Side-chain edits to a nanobody modelled against a 5'-nucleotidase

Target, a 5'-nucleotidase from Actinomycetes: MMRGRSIIGLDLDGVVADYTAAMRSFVAEYKSVETESLPEPVTYNLVKAGWGIDSGEEFLRIHSKAVASGLYANMPVMSGASEALRQLSDMGAHIRIVTHRLIMGGSHKRIVSDTATWLDQNEIPYMSLCFTGLKDSVGAHVYIEDSPDNISALRLSGTDVIVFDQPYNRAISGPRLMSWADGVPVISEFLEKNGQYLS

Starting binder, a nanobody (VHH) of 121 residues: QVQLVESGGGLVQAGGSLRLSCAASGFIFSDYKMWWYRQAPGKEREWVAAINKDGSSTWYADSVKGRFTISRDNAKNTVYLQMNSLKPEDTAVYYCNVIIFDSGNELRMYWGQGTQVTVSA

The predicted pose of the binder on its target:
Amino acid sequence: MMRGRSIIGLDLDGVVADYTAAMRSFVAEYKSVETESLPEPVTYNLVKAGWGIDSGEEFLRIHSKAVASGLYANMPVMSGASEALRQLSDMGAHIRIVTHRLIMGGSHKRIVSDTATWLDQNEIPYMSLCFTGLKDSVGAHVYIEDSPDNISALRLSGTDVIVFDQPYNRAISGPRLMSWADGVPVISEFLEKNGQYLS
Amino acid sequence: QVQLVESGGGLVQAGGSLRLSCAASGFIFSDYKMWWYRQAPGKEREWVAAINKDGSSTWYADSVKGRFTISRDNAKNTVYLQMNSLKPEDTAVYYCNVIIFDSGNELRMYWGQGTQVTVSA
């Protein structure tokens, strides 16, 4: 247990970094079509997004090319995330970034470097940056996550999770953050309700 | 049923002051932190101030820090927002809000109807 500090476990893709928007643009370029011709996905699995990706293997190839082209250094930030996270940090939260970015392949040096570059460029405060495939190996008082599988795994391990709202997780119950505009109130109230104070 | 009713909005010249009130009912007011939000036309709702349950700690968004003061009167079930040195950028509908988690940790955000604040140049 971390002494005197509330720890927020924070995923990046689909929570702070708009992976879907970045990949939609990349796939459009890769297939030589207009971005607007690709449907906006309502599923977590982009193979099922209607983008003409026929298999998981093709997806991984496209993803690897996107990463090699600087995907992780150049993603859009989710609206309001930088400001909300800075406010939470100023209120005393320990922001612990926990990401699975290394498990999908590609150059580890490039992925780690581009991730850190992106965090600095977008002024995302953090006190820890953890690259792990073991979702429940990192301690936090609350985790912010969008992925249905990750939410389930974290909750089964006894970790509290606030769902970051996405079309593909609307069936999941429990506390939900609709946007970063509500990040400070929702996260701080959840921590306090569970005996974890920021200030 | 939770009810929040804002009042005190109006038209004011830049540099002026307003005091908003929010009357609360339907929950144990003194058990909960209270929030003020605002929403300008065409923009997302944003929080501007918060006060803990006994009034001992307050928090402000950077855009209003030093100009706005939140306070509460638990005997009257009322939260206030004193807005000084108002700017045209403060023009918005102002809402009070309470966040309540149920026994299953389901989050519920309760809002008032809002009160319009208009700041003329």
């Amino acid at each position: 247990m971390m002494r005197g500090r509330s720890i927020i476990g924070l995923d990046l893709d689909g929570v702070v970094a708009d992976y879907t928007a970045a990949m939609r643009s990349f796939v459009a370029e890769y297939k030589s079509v207009e971005t607007e011709s690709l449907p906006e996905p309502v599923t977590y699995n982009l193979v099922k997004a209607g983008w003409g990706i026929d298999s998981g293997e093709e997806f991984l190839r496209i993803h690897s090319k996107a990463v090699a082209s600087g995907l992780y250094a150049n993603m859009p930030v989710m609206s309001g995330a930088s400001e909300a996270l800075r406010q939470l940090s100023d209120m005393g939260a320990h922001i612990r970034i926990v990401t699975h970015r290394l498990i999908m392949g590609g150059s580890h040096k490039r992925i780690v470097s581009d991730t850190a570059t992106w965090l600095d460029q977008n002024e995302i405060p953090y006190m820890s940056l953890c690259f792990t495939g073991l979702k429940d190996s990192v301690g936090a008082h609350v985790y912010i996550e969008d992925s249905p599988d990750n939410i389930s795994a974290l909750r089964l391990s006894g970790t509290d999770v606030i769902v970051f709202d996405q079309p593909y997780n609307r069936a999941i119950s429990g506390p939900r953050l609709m946007s970063w505009a509500d990040g400070v109130p929702v996260i701080s109230e959840f921590l306090e309700k569970n005996g974890q104070y920021l200030s | 049923q939770v009810q929040l009713v804002e009042s005190g909005g109006g038209l004011v010249q830049a540099g002026g002051s307003l005091r908003l009130s929010c009357a609360a009912s339907g929950f144990i007011f003194s058990d909960y932190k209270m929030w003020w939000y605002r929403q300008a036309p065409g923009k997302e709702r944003e929080w501007v101030a918060a006060i803990n349950k006994d009034g001992s700690s307050t928090w402000y968004a950077d855009s209003v820090k030093g100009r706005f003061t939140i306070s509460r009167d638990n005997a009257k079930n009322t939260v206030y927002l004193q807005m000084n040195s108002l700017k045209p950028e403060d023009t918005a509908v102002y809402y009070c809000n309470v966040i309540i988690f149920d026994s299953g940790n389901e989050l519920r955000m309760y809002w008032g109807q809002g009160t319009q604040v208009t700041v003329s140049a």

The site centres on a target helix running from V184 to K193, which presents nonpolar P185, V186 and F190 alongside charged E189, E192 and K193. It is flanked by D182, a loop from S173 to R176, and another helix bearing R86, Q87 and M91. The starting binder meets this surface with K33 and W35 of CDR1, framework residues Y37 and W47, W59 of CDR2, and I99, F101, E106, L107 and M109 of CDR3. Numbering is sequential along each chain and follows no antibody scheme.

All structures and outcomes here are computed, and none reflects a measured affinity. Each round edits the baseline, meaning the best design up to that point.

Round 1 makes the edit D54S in CDR2, where the binder's aspartate has no lasting contact with the target. Under D54S, the predicted affinity stays about level. Serine makes no steady contact either, so the lost charge probably lies too far from the interface to matter. The baseline keeps D54.

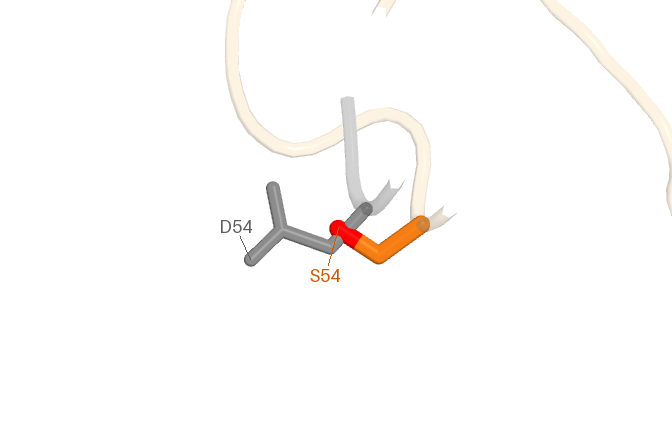
D54S, with no target residue near enough to draw; close-ups show the old side chain in gray, the new one in orange and target residues in blue. Only one of the repeated predictions is pictured each time, with dashes for its possible hydrogen bonds; the text goes by what most predictions agree on, which may be fewer bonds.

Round 2 tests W59P, replacing a CDR2 tryptophan that rests against target M91. Introduce W59P and the result is a decline in predicted binding. The model can no longer place the binder with confidence. Proline offers little reach toward the methionine and lacks a backbone NH, so it may both give up the contact and distort the strand. The edit is dropped.

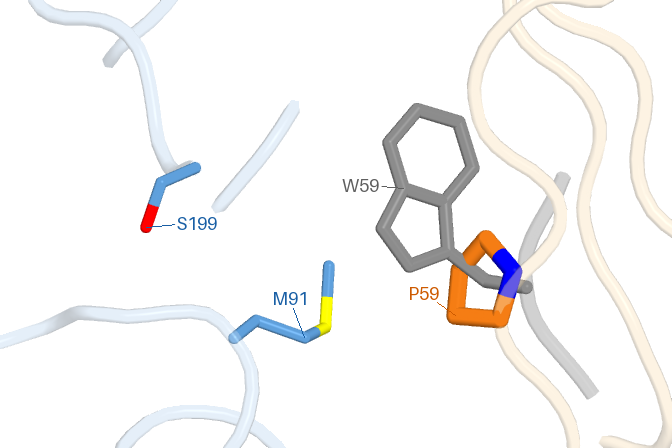
W59P, shown with target M91 and S199.

Round 3 brings I99L to CDR3, where the isoleucine lies against target P185, V186 and E189. It would seem that I99L leaves predicted affinity higher. Leucine touches the same residues, while binder L107 gains contact with target E189 and binder E106 stops packing against target G174. Moving the branch point one carbon away from the backbone may let the same nonpolar volume fit the helix more comfortably. L99 joins the baseline.

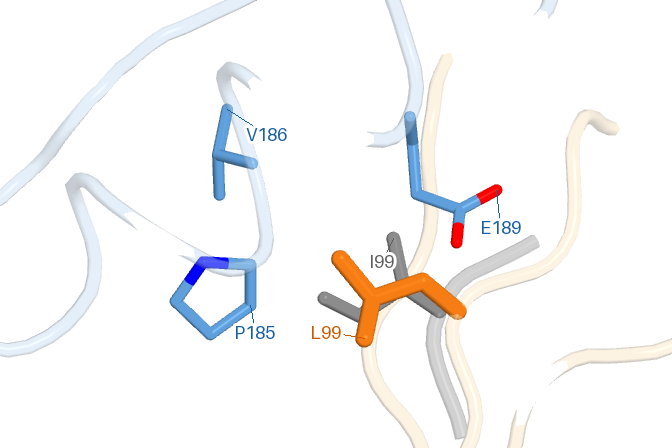
I99L, shown with target P185, V186 and E189.

Round 4 examines L107V, shortening a CDR3 leucine that touches target V186, E189 and F190. Under this edit, the computed affinity falls sharply. No reliable arrangement of the complex emerges. Valine branches right beside the backbone, and it may lack the reach or shape to fill the space between CDR3 and the target. L107 stays.

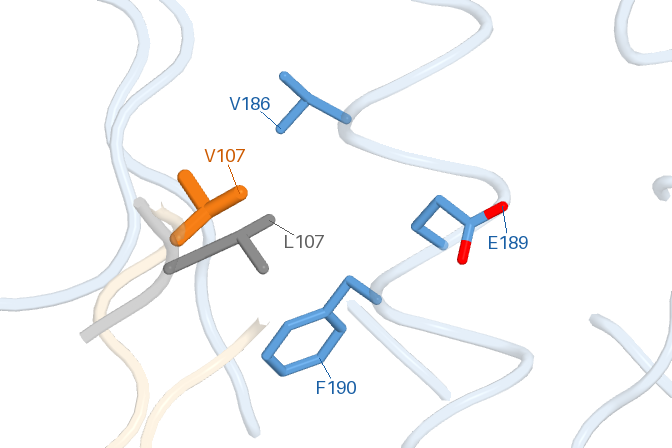
L107V, shown with target V186, E189 and F190.

Round 5 applies L99Y to the binder leucine seated on target P185, V186 and E189. Introduce the tyrosine and what follows is a large decline in predicted binding. The binder's position becomes uncertain. A plausible reading is that this central spot has room for an aliphatic side chain but not for a rigid ring tipped with a hydroxyl. The baseline keeps L99.

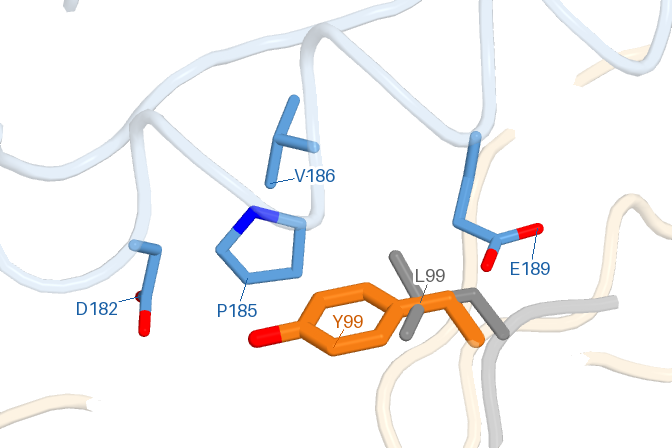
L99Y, shown with target D182, P185, V186 and E189.

Round 6 combines W59T/L107M. In the baseline, binder W59 touches target M91 and S199, and binder L107 touches target V186, E189 and F190. The pair appears to leave modelled affinity far lower. There is no dependable pose from which to read new contacts. Threonine may be too short to cover M91, and flexible methionine may fit less firmly than leucine, but the two effects cannot be separated. Neither edit is kept.

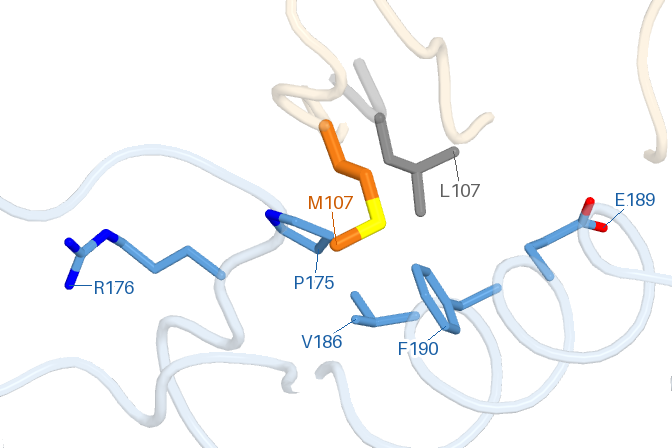
L107M, shown with target P175, R176, V186, E189 and F190.

Round 7 tests F101W, enlarging a CDR3 ring that lies against target E189, F190 and K193. Under F101W, the predicted affinity moves upward. Tryptophan keeps those partners, and its broader face may cover more of F190 and the aliphatic stem of K193. Elsewhere, binder K33 forms a salt bridge with target E189, binder W47 reaches target M91, and binder W59 trades target S199 for L198, while binder Y37 loses its hydrogen bond to target D182. The gain may therefore owe something to a small shift of the whole interface. W101 enters the baseline.

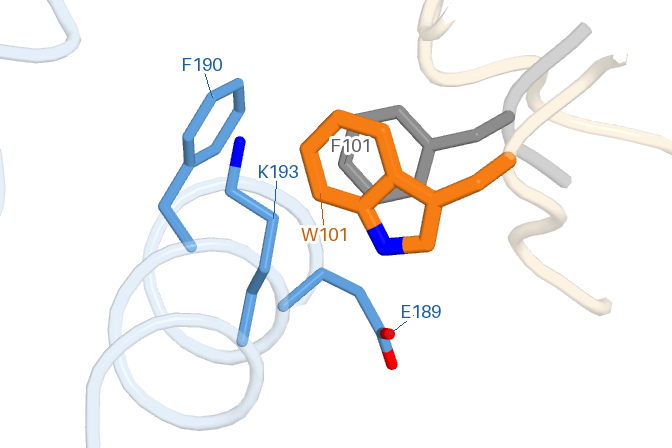
F101W, shown with target E189, F190 and K193.

Round 8 pairs W59L/W101F. Binder W59 currently touches target M91 and L198, and binder W101 touches target E189, F190 and K193. Introduce both and the result is an improvement in predicted binding. L59 contacts only M91, and F101 contacts F190 and K193. Around target E189, binder W35 gains a hydrogen bond and packing, K33 exchanges its salt bridge for packing, and L107 withdraws. Binder W47 also leaves target M91.

Both edits are carried forward. Because F101 is restored, this design differs from that of round 3 only by W59L, which supports a predicted advantage for leucine at 59, perhaps because a compact nonpolar group suits M91 and lets the rest of the interface settle. Whether the return to phenylalanine itself helps is unresolved.

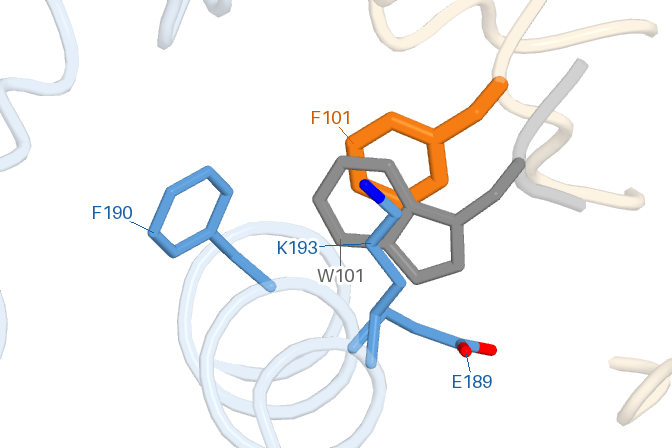
W101F, shown with target E189, F190 and K193.

Round 9 makes the edits W35F/L99R. Binder W35 lies against target V184, P185 and E189 and hydrogen-bonds to E189, while binder L99 touches target P185, V186 and E189. It would seem that together they leave predicted affinity much lower. The model finds no convincing placement. Phenylalanine cannot donate the indole's hydrogen bond, and arginine puts a long, charged group on a largely nonpolar patch, so either could be responsible. The baseline is unchanged.

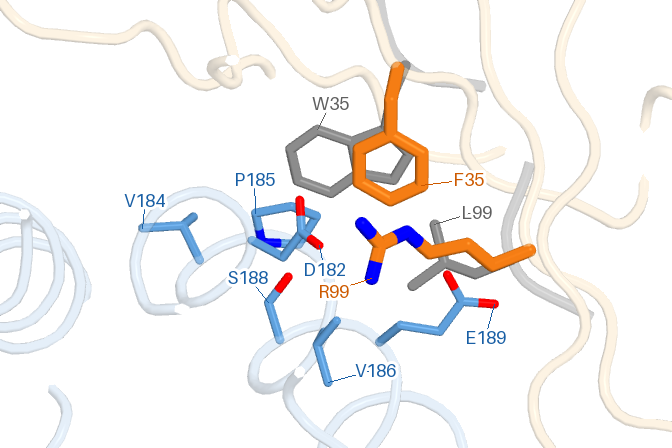
W35F/L99R, shown with target D182, V184, P185, V186, S188 and E189.

Round 10 turns to N105D in CDR3, where the asparagine hydrogen-bonds to target K193. Under N105D, the computed affinity moves downward. The aspartate only grazes target P175, and the salt bridge one might expect with the lysine does not appear. A carboxylate is costlier to strip of water than an amide, and it may be unwelcome near a helix that also carries glutamates. N105 is retained.

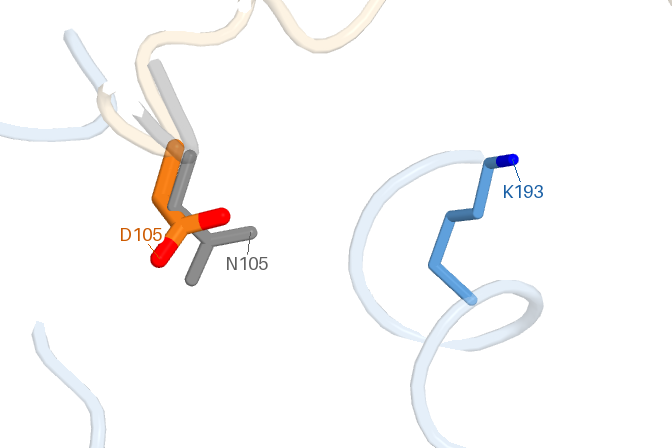
N105D, shown with target K193.

Round 11 combines L99F/L107E. Binder L99 sits on target P185, V186 and E189, and binder L107 on target V186. Introduce this pair and predicted binding declines steeply. No trustworthy pose results. The ring at 99 may crowd the helix, as suspected for tyrosine, and glutamate at 107 would bring a negative charge near target V186 and E189, though neither edit can be blamed alone. Both are discarded.

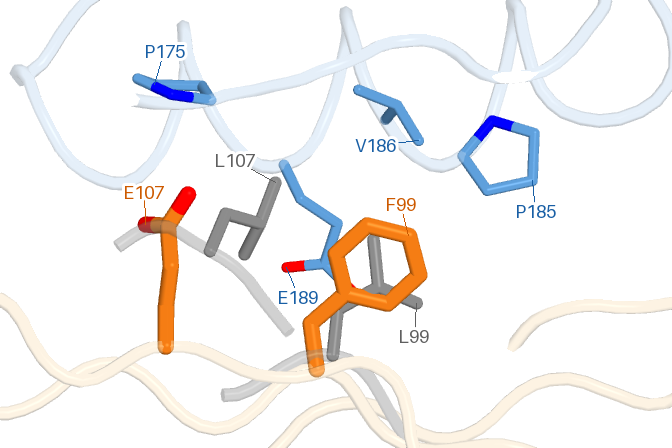
L99F/L107E, laid onto the baseline's pose and shown with target P175, P185, V186 and E189.

Round 12 tests W35H at the CDR1 tryptophan that spans target V184, P185 and E189 and hydrogen-bonds to the last of these. W35H appears to leave modelled affinity far lower. Histidine holds on only to P185. Binder K33 switches from packing to a salt bridge with target E189, and binder L107 gains target E189 and F190, but binder N105 loses its bond to target K193 and binder E106 leaves target S173. Although histidine can donate a hydrogen bond, it is probably too small to do so here while also covering the nonpolar patch. W35 stays.

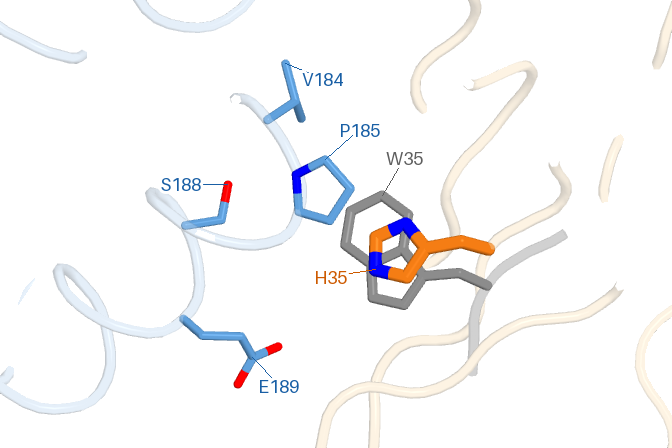
W35H, shown with target V184, P185, S188 and E189.

Round 13 brings G104S to a CDR3 glycine with no steady target contact. Under G104S, the predicted affinity rises. Serine has no lasting partner on the target either, so contacts do not explain the gain. It may restrict the loop to a more suitable shape, but that is conjecture. S104 joins the baseline.

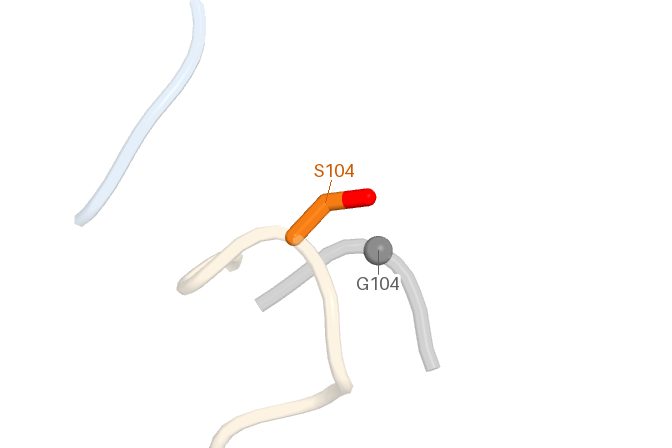
G104S, with no target residue near enough to draw.

Round 14 applies L99I/L107W, where binder L99 touches target P185, V186 and E189 and binder L107 touches target V186. Introduce these edits and the result is a large decline in predicted binding. I99 keeps the same partners, and W107 spreads across target P175, E189, F190 and K193, while binder M109 picks up target V186. However, binder F101 loses target E189 and F190, and binder N105 loses its bond to target K193. The indole seems to take surface from its own neighbours, although isoleucine, already the less favored residue in round 3, may share the cost. Neither edit is kept.

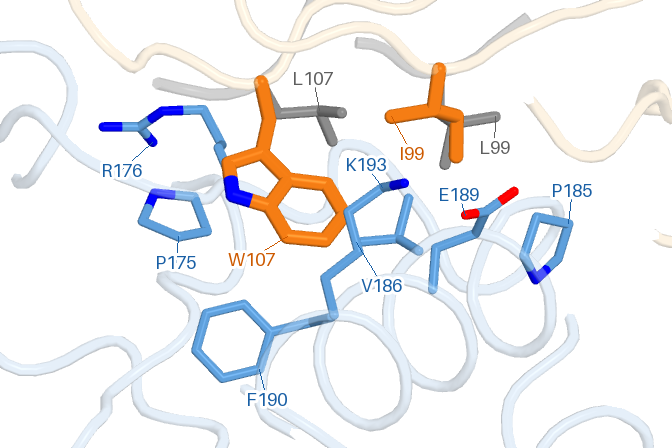
L99I/L107W, shown with target P175, R176, P185, V186, E189, F190 and K193.

Round 15 examines W35M, replacing the binder indole that covers target V184 and P185 and both touches and hydrogen-bonds to target E189. It would seem that W35M leaves predicted affinity much lower. The complex cannot be modelled with confidence. Methionine is nonpolar but has neither a broad flat face nor a donor, which, taken with the histidine result, suggests that this position needs the size and polar reach of tryptophan. The baseline keeps W35.

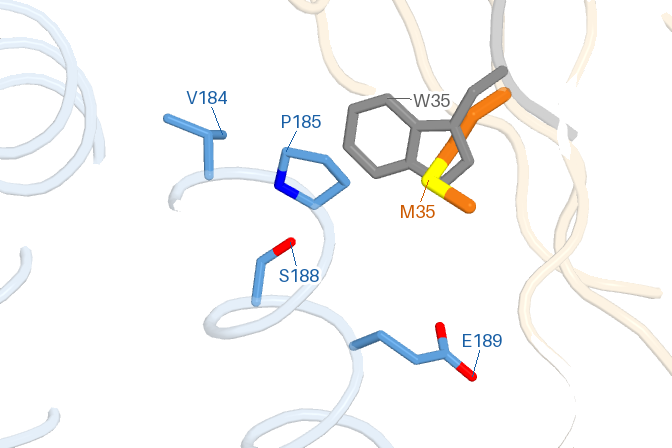
W35M, shown with target V184, P185, S188 and E189.

Round 16 tests L107N at the CDR3 leucine touching target V186. Under L107N, the computed affinity is essentially unchanged. Asparagine hydrogen-bonds to the backbone of target R176 instead, and binder L99 loses contact with target P185. The new bond may offset the lost packing. Asparagine also branches at the same carbon as leucine, unlike valine, so shape may count for more than hydrophobicity here. L107 remains in the baseline.

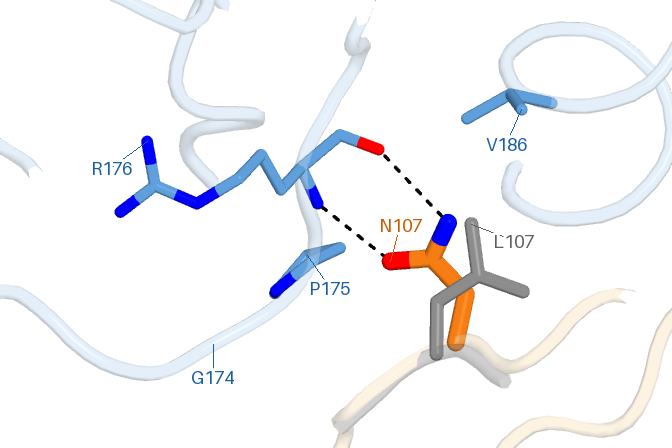
L107N, shown with target G174, P175, R176 and V186.

Round 17 applies N105D to the baseline that now carries S104, in which binder N105 rests against target P175 and hydrogen-bonds to target K193. Introduce the aspartate and predicted binding drops steeply. D105 makes only glancing contact with K193, binder K33 and W35 both lose their packing against target E189, and W35 also loses its hydrogen bond. As in round 10, a neutral amide seems to suit this spot better than a charge, and here the disturbance extends to CDR1. The edit is dropped.

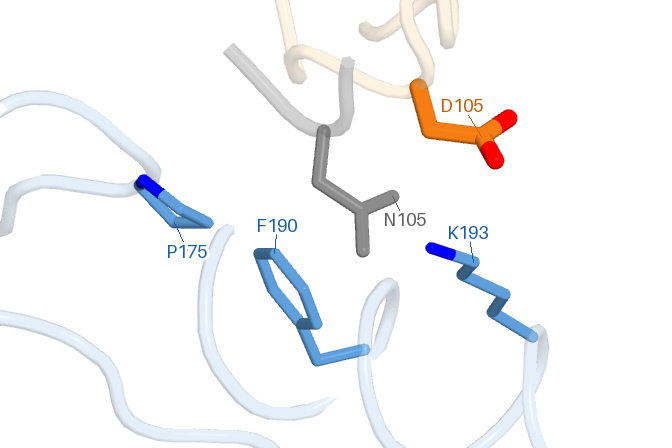
N105D, shown with target P175, F190 and K193.

The best design overall is that of round 13, which carries W59L/I99L/G104S. Its interface is modelled with confidence, and its predicted binding is far better than that of the start.

Final binder: QVQLVESGGGLVQAGGSLRLSCAASGFIFSDYKMWWYRQAPGKEREWVAAINKDGSSTLYADSVKGRFTISRDNAKNTVYLQMNSLKPEDTAVYYCNVLIFDSSNELRMYWGQGTQVTVSA

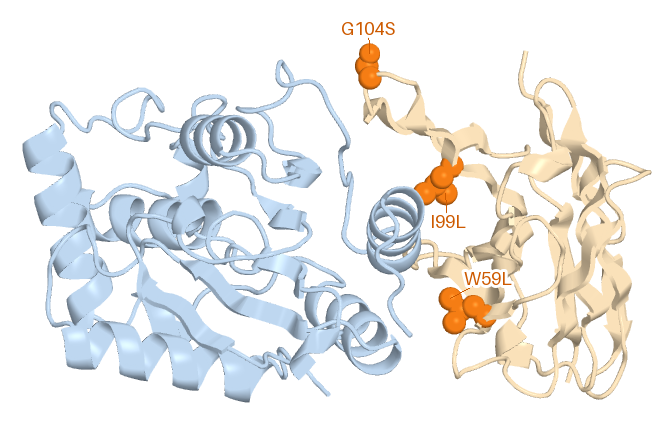
The final complex, with the target in pale blue, the binder in pale orange and the side chains that differ from the start as orange spheres.

The predictions favor a binder that covers the target's V184 to K193 helix with closely fitted side chains. Binder position 35 calls for tryptophan, spanning target V184 and P185 and hydrogen-bonding to E189. Position 99 does best with leucine against target P185, V186 and E189. Position 101 takes an aromatic ring, phenylalanine or tryptophan, against target F190 and K193. Position 107 accepts leucine on target V186 or asparagine bonded to the R176 backbone, and leucine at 59 suits target M91.

At the rim, the models prefer neutral asparagine at binder 105, beside target P175 and K193, and serine over glycine at 104. The final model also pairs binder K33 with target E192, binder Y37 and R45 with target D182, binder W47 with target Q87, binder D62 with target R86 and binder E106 with the target G174 backbone, although no edit tests these.

The predictions argue against smaller residues at binder 35, proline at 59, tyrosine at 99, valine at 107 and aspartate at 105. Arginine or phenylalanine at 99, threonine at 59, and methionine, glutamate or tryptophan at 107 are also suspect, though each appears only alongside another edit.